Side-chain changes in a nanobody against a Halobacillus DUF3221 protein

The target was a DUF3221 domain-containing protein from Halobacillus: MKRALFFFLMILIFTACHPGQGEGGLLSKKQVLTIKPDADYIEMKDGAVYTHGVDWIEEKDYTKGERVGIVEEGMANHLPVGAELYTTKEPSGVLIAEYSGDTKRYLVAMGE

The starting nanobody, numbered sequentially rather than by an antibody scheme: EVQLVESGGGLVQAGGSLRLSCVASGIDSISPYMAWYRQPPGNERDWVATILYGLPFYADSVKGRFTVSRDNAKNTLYLQMNSLEPEDTATYYCWDRQRKIWGQGTLVTVSS

Folding the sequences together gives this model.
Amino acid sequence: MKRALFFFLMILIFTACHPGQGEGGLLSKKQVLTIKPDADYIEMKDGAVYTHGVDWIEEKDYTKGERVGIVEEGMANHLPVGAELYTTKEPSGVLIAEYSGDTKRYLVAMGE
Amino acid sequence: EVQLVESGGGLVQAGGSLRLSCVASGIDSISPYMAWYRQPPGNERDWVATILYGLPFYADSVKGRFTVSRDNAKNTLYLQMNSLEPEDTATYYCWDRQRKIWGQGTLVTVSS
Repeated sequence: MKRALFFFLMILIFTACHPGQGEGGLLSKKQVLTIKPDADYIEMKDGAVYTHGVDWIEEKDYTKGERVGIVEEGMANHLPVGAELYTTKEPSGVLIAEYSGDTKRYLVAMGE
Repeated sequence: EVQLVESGGGLVQAGGSLRLSCVASGIDSISPYMAWYRQPPGNERDWVATILYGLPFYADSVKGRFTVSRDNAKNTLYLQMNSLEPEDTATYYCWDRQRKIWGQGTLVTVSS
């Protein structure tokens, strides 16, 4: 009975907080906000979610790469619509957002 | 009309290697966010590896043994599998996160 209850709870918890079937092991927006309700995020059209506030990426040097998007309504909760989104030339998982002469760095949200 | 077709599966002895391919048709390019999953016999589909643009991510169980890569000119996603173990026996699927489509799967059997 305890093993069956534990297995049942683990299944429910995993389906609620686990990357959904087909999400590729990275966190969804729902999972990000479940973990940190006030997260500053971008949800890209490809499904990847990125968050701001990761200290170690702020201290690294990155070379701005290709523009991969412009923030549209509903994509972000803090960035304004029209903000430009760039990859880095270095393989980093970072997006550089630019708007109004400022930049912000966002890191792809991973499980664990 | 868009289809993903995996190939390269087969029977291999433990310690051996296989290279899986996933070829996309009906589109000009594969999505930035592609993944490999596997379904062991009688079990649920488990995440294996993701590539986001050129940046790879791996499940702990395959780190150091598997390499995911892409060739955008060929609309192809690859999974190089080295040091295979019997526990790697599964049907392997590629996944396009943006389009939310699966391939048909390719069976990998690792004998002890």

Every structure and outcome here was computed, with no binding measurement behind any of them.

The first candidate was Y33F+R97V. Tyr33 in CDR1 hydrogen-bonded to the backbone of target Glu23 and lay against target Gly24, Leu26 and Asp46 through Ala48, while Arg97 in CDR3 made only glancing contact. Predicted affinity fell steeply, and no reliable binding pose emerged. Phenylalanine lacks the tyrosine hydroxyl, which may have mattered, but the two changes could not be judged separately.

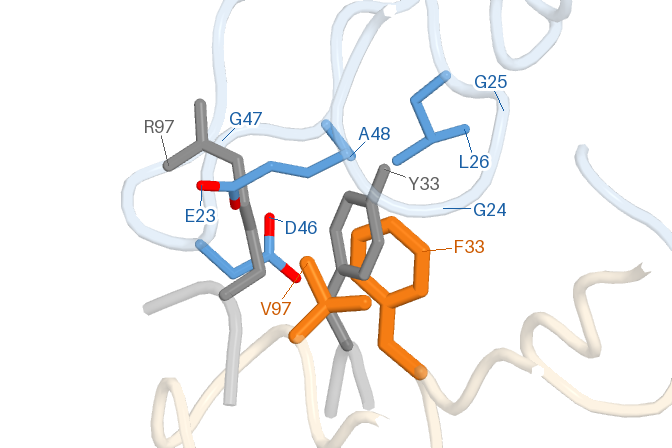
Y33F+R97V near target Glu23, Leu26 and Asp46, with old side chains gray, new ones orange and target residues blue. In every panel, a dashed line is a polar contact in that particular model; a bond that most other predictions lack is treated as absent in the text.

Again from the starting design, L55A shortened a CDR2 leucine that rested on target Pro91. It scored above the start and became the baseline. Ala55 touched both Pro91 and Ser92 of the target, although binder Phe57 lost contact with target Leu26. A smaller side chain probably let CDR2 settle more easily against this target loop.

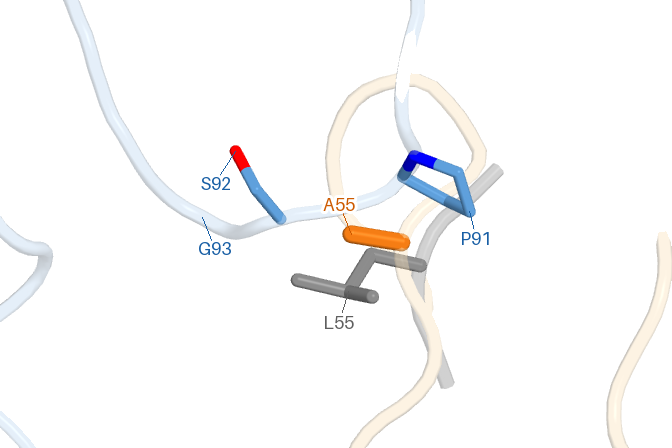
L55A beside target Pro91, Ser92 and Gly93.

Y33N replaced the tyrosine that bonded to the backbone of target Glu23 and touched target Leu26, Asp46 and Ala48. Predicted affinity rose, and the change was kept. In a shifted pose, Asn33 hydrogen-bonded to Asp46, and binder Arg97 traded its salt bridge with Glu23 for contact with Leu26 and Asp46. A short amide seemed a good partner for the target's carboxylate.

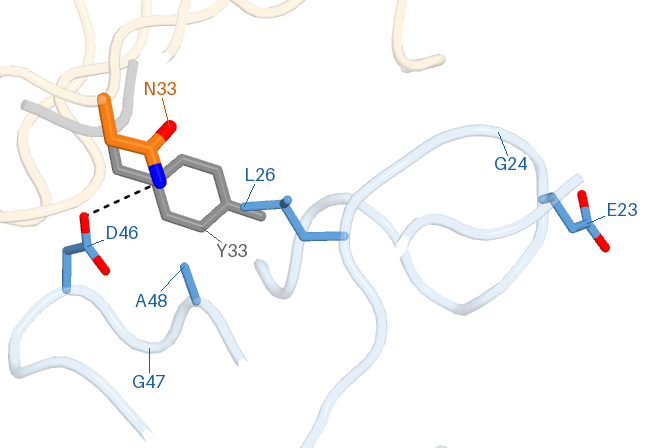
Y33N with target Glu23, Leu26, Asp46 and Ala48.

Next, F57N removed a CDR2 aromatic ring that lay against target Val108 and Met110. This candidate scored far below the baseline. Asn57 retained only Met110, and binder Ala55 came off target Pro91. Lost hydrophobic contact was the likely cost, which a new bond from binder Arg97 to the backbone of target Glu23 apparently could not repay.

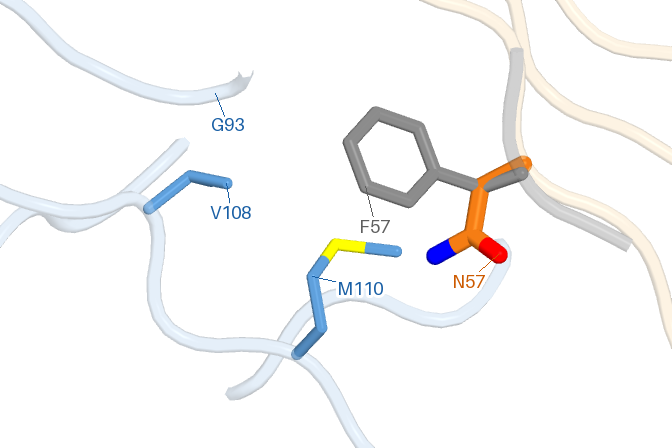
F57N beside target Gly93, Val108 and Met110.

N33K put a positive charge where the asparagine had hydrogen-bonded to target Asp46. The change was expected to hurt badly. Lys33 did form a salt bridge with Asp46, and so did binder Arg97, so the contacts offered no clear explanation. Crowding two long, positive side chains around one carboxylate may have cost more than it returned.

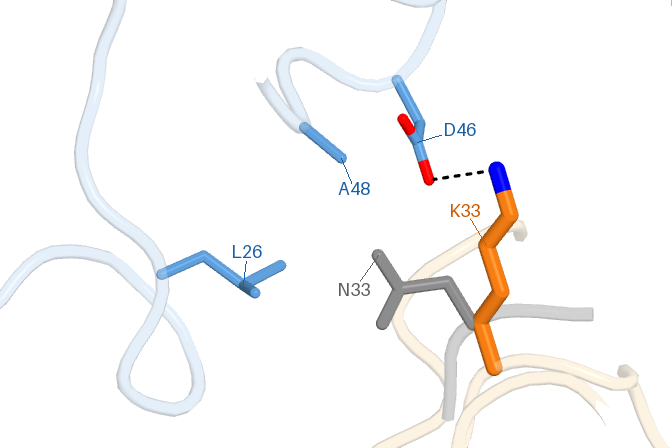
N33K with target Leu26, Asp46 and Ala48.

L52I+R97G altered two loops at once. Leu52 in CDR2 touched target Val108, while Arg97 leaned on target Leu26 and Asp46 and bonded to the latter's backbone. Together they raised predicted affinity, and both were carried forward. The pose moved, leaving Ile52 and Gly97 only grazing the target, and binder Lys100 took over the bond to the Asp46 backbone. The gain may have come from this repositioning, though neither change could be credited alone.

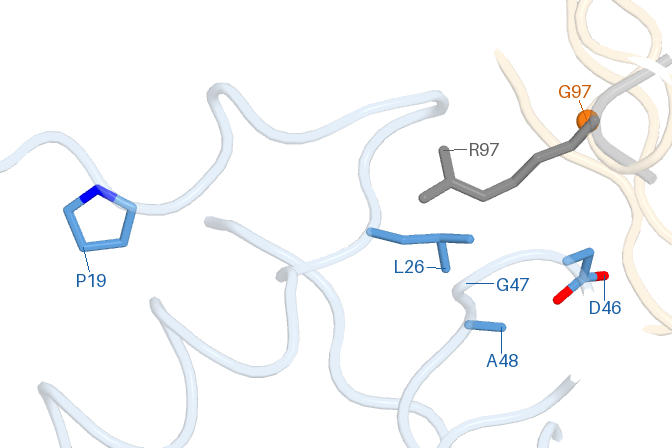
R97G near target Leu26, Asp46 and Gly47.

F57N was then tried on this new baseline, where Phe57 still covered target Val108 and Met110. Predicted affinity fell, and the phenylalanine stayed. This time the pose shifted and Asn57 bonded to the backbones of target Gly25 and Gly111, while binder Ile52 reached target Leu26 and Val108. However, binder Trp47 left target Met110 and binder Ala55 left target Pro91, so the gains perhaps fell short of the losses.

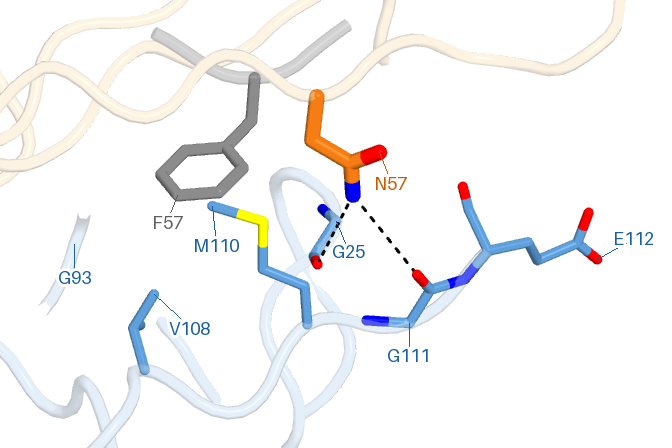
F57N among target Gly25, Val108, Met110 and Gly111.

T50I swapped out a CDR2 threonine that hydrogen-bonded to the backbone of target Gly24. The result was a large drop in predicted affinity. Ile50 touched target Leu26 instead, and the nanobody moved. Isoleucine cannot make that bond, and its bulk close to the main chain may have fitted poorly against the target's glycine-rich loop.

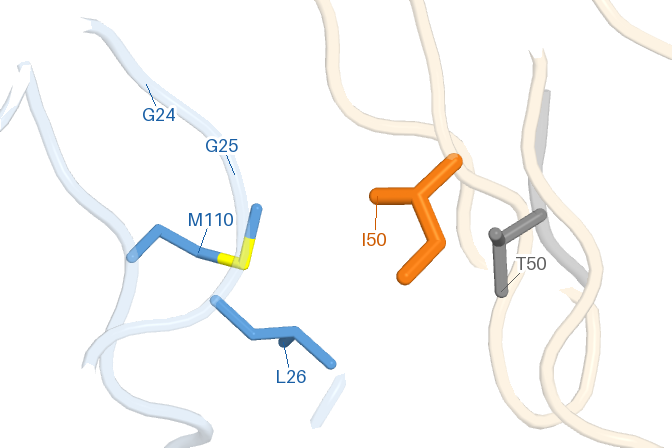
T50I with target Gly24, Gly25, Leu26 and Met110.

In F57I+G97D, the outgoing phenylalanine contacted target Val108 and Met110, and the glycine just brushed target Asp46. The pair scored far below the baseline and could not be placed on the target with confidence. An aspartate near Asp46 might have been repelled, and isoleucine might have been a poor substitute for the ring, but neither effect was isolated.

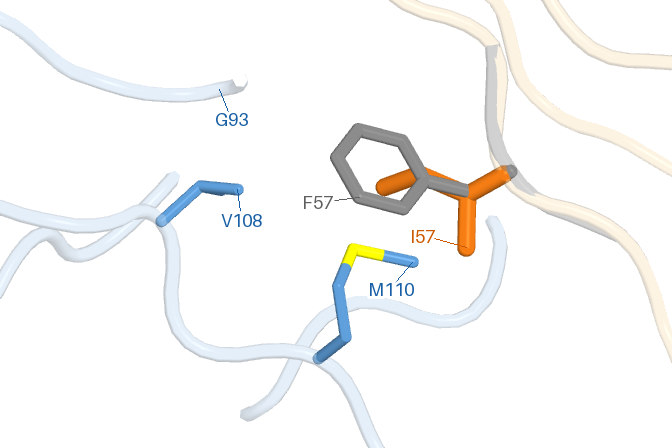
F57I laid onto the earlier design's pose, near target Val108 and Met110.

T50L returned to the threonine bonded to the backbone of target Gly24. Predicted affinity was essentially unchanged, so Thr50 remained. Leu50 gave up the bond but reached target Leu26 and Met110. Leucine branches farther from the main chain than isoleucine, which plausibly let it make up the loss with hydrophobic contact without moving the nanobody.

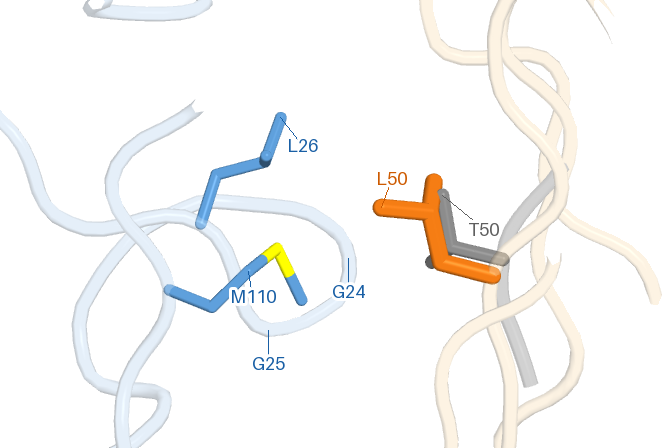
T50L with target Gly24, Leu26 and Met110.

T50S+A55N changed that same threonine, the partner of target Gly24, along with the alanine against target Pro91 and Ser92. This combination was expected to hurt severely, and it yielded no dependable pose. Serine keeps a hydroxyl but loses a methyl group, and asparagine may have been too large where alanine had outscored leucine. Either or both could have been responsible.

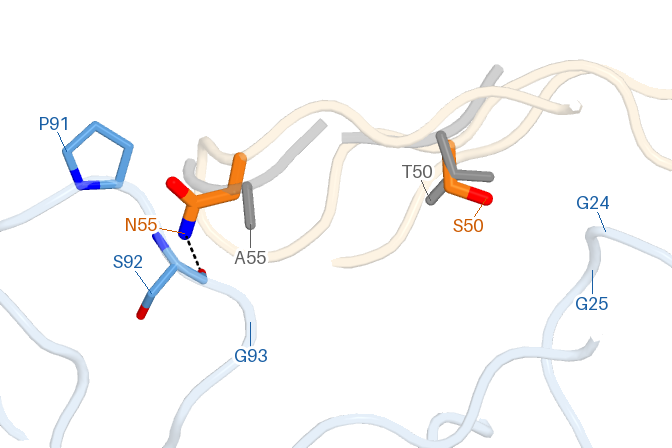
T50S+A55N near target Gly24, Gly25, Pro91 and Ser92.

P56T+F57N replaced neighbors in CDR2: a proline that hardly reached target Pro91, and the phenylalanine on target Val108 and Met110. The candidate scored above the baseline and took its place. In a shifted pose, Asn57 bonded to the backbones of target Gly25 and Gly111, binder Ile52 met target Leu26 and Val108, and binder Ala55 moved from Pro91 to Met110. F57N alone had made much the same contacts on the same baseline yet lowered predicted affinity, so P56T made the difference in this pairing. Removing the rigid proline perhaps let the loop form those bonds with less strain.

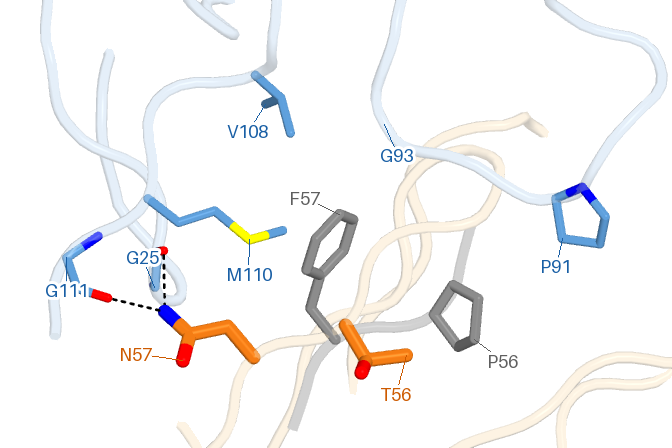
P56T+F57N among target Gly25, Pro91, Met110 and Gly111.

I52L restored the original leucine where isoleucine now spanned target Leu26 and Val108. Predicted affinity went down. Leu52 held only Val108, binder Tyr53 lost target Leu95, and one backbone bond from binder Asn57 switched from target Gly111 to Met110. In this pose, the shape of isoleucine appeared to suit the hydrophobic patch better.

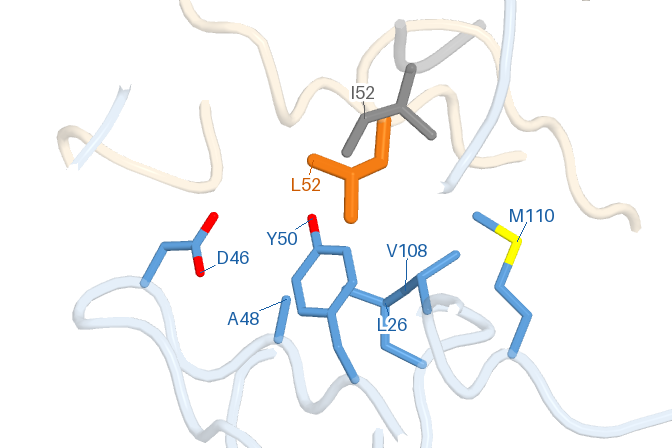
I52L with target Leu26, Tyr50, Val108 and Met110.

G54A added a methyl group to a CDR2 glycine at the edge of target Pro91 and Ser92. It scored about level with the baseline and was not adopted. Ala54 touched both residues and made a main-chain hydrogen bond with Ser92, but binder Tyr53 lost target Val68. The gains and the loss may have canceled.

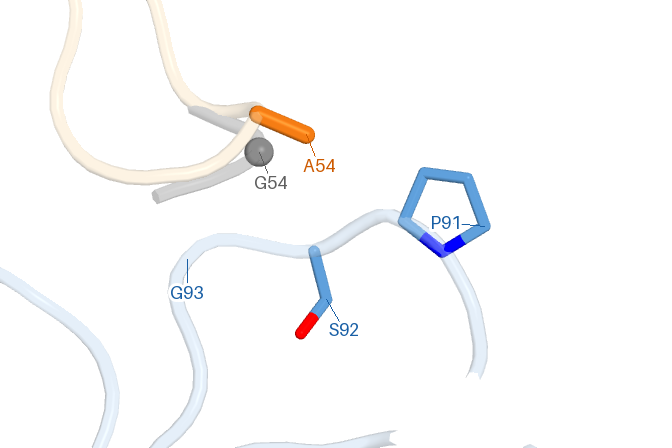
G54A beside target Pro91, Ser92 and Gly93.

With T56M, a longer side chain replaced a threonine in marginal contact with target Met110. The change was expected to make little difference, and Thr56 was retained. Met56 was just as peripheral. This fitted the idea that losing proline had mattered more than gaining threonine.

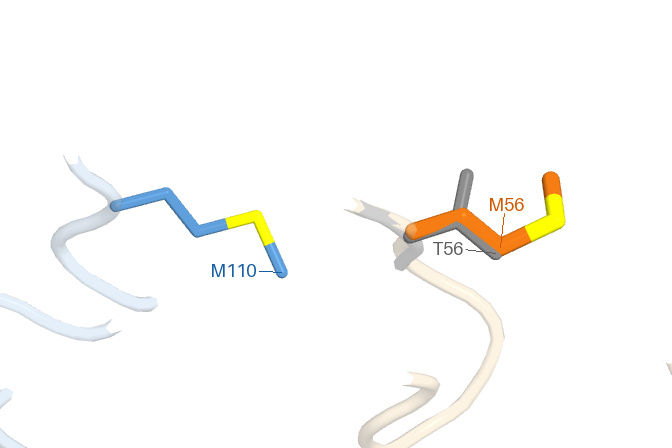
T56M next to target Met110.

G54L placed a leucine at the glycine that skirted target Pro91 and Ser92. Predicted affinity fell sharply. Leu54 touched Pro91, but binder Asn33 and Lys100 both lost their hydrogen bonds to target Asp46, and binder Tyr53 lost target Leu95. The site seemed to have room for a methyl group, while greater bulk disturbed contacts in all three CDRs.

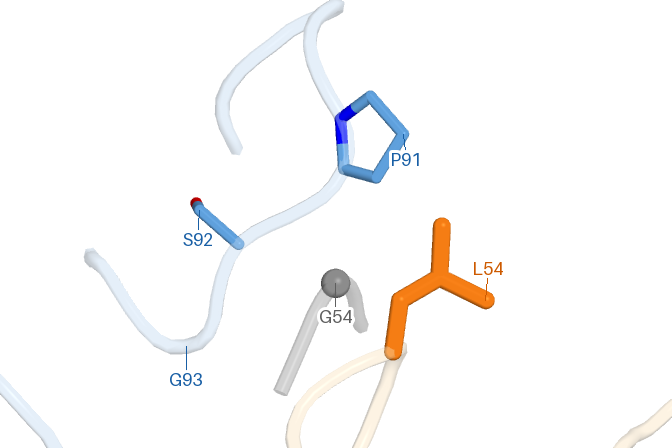
G54L beside target Pro91, Ser92 and Gly93.

I52L+T56S changed the isoleucine on target Leu26 and Val108 and the threonine that grazed target Met110. This pair scored below the baseline. As with I52L alone, Leu52 missed Leu26 and binder Tyr53 lost target Leu95, while Ser56 stayed at the margin. The leucine was therefore the likelier cause.

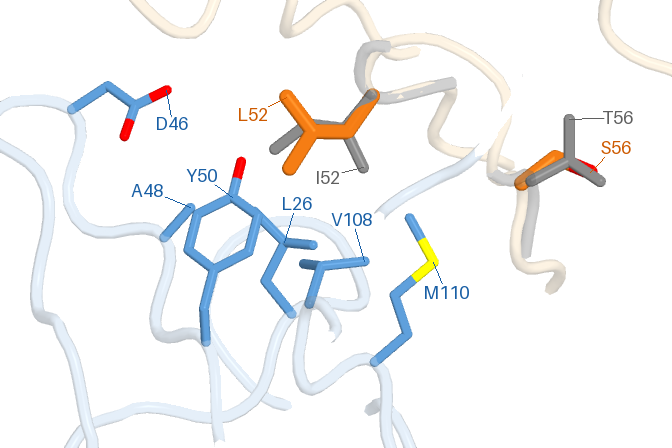
I52L+T56S with target Leu26, Val108 and Met110.

I52W put a large aromatic ring in place of the isoleucine contacting target Leu26 and Val108. It was expected to hurt greatly, and the complex was too uncertain for its contacts to be read. Tryptophan was probably too big for a site that distinguished even leucine from isoleucine.

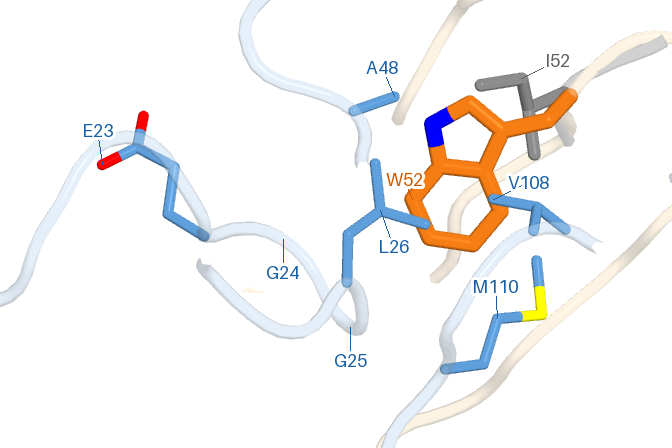
I52W laid onto the earlier design's pose, near target Leu26, Ala48 and Val108.

The best design overall carried Y33N+L52I+L55A+P56T+F57N+R97G. Its predicted affinity was far above that of the start, and its interface was modelled with confidence.

Its sequence was: EVQLVESGGGLVQAGGSLRLSCVASGIDSISPNMAWYRQPPGNERDWVATIIYGATNYADSVKGRFTVSRDNAKNTLYLQMNSLEPEDTATYYCWDGQRKIWGQGTLVTVSS

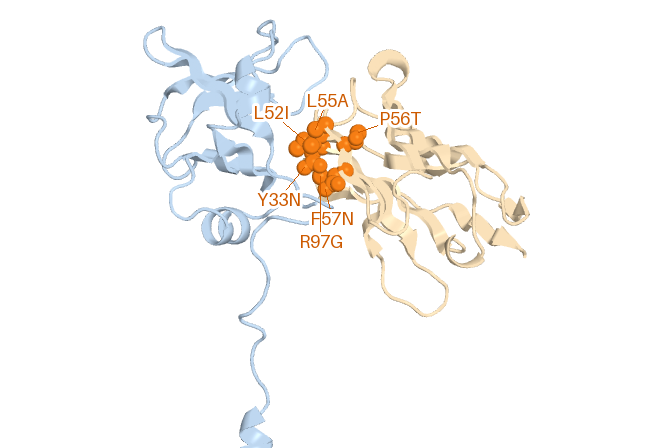
The whole final complex, with the target pale blue, the binder pale orange and the side chains that differ from the start as orange spheres.

Against this target, the predictions favored short polar side chains that hydrogen-bond to its loops, often through the backbone. Binder Asn33 paired with target Asp46, binder Thr50 with target Gly24, and binder Asn57 with target Gly25 and Gly111, although Asn57 was favored only once Pro56 was replaced. Binder Trp47, Lys63 and Lys100, which were never varied, added bonds to the backbones of target Gly24, Glu112 and Asp46, respectively.

For hydrophobic contact, the predictions favored fit over size: binder Ile52 on target Leu26 and Val108, a small Ala55 on target Met110, and the unchanged Tyr53 against target Tyr50, Val68, Thr87 and Leu95. The binder also tolerated leucine at 50, alanine at 54 and methionine at 56. The predictions argued against lysine at 33, isoleucine at 50, leucine or tryptophan at 52, leucine at 54, and asparagine at 57 with proline still beside it.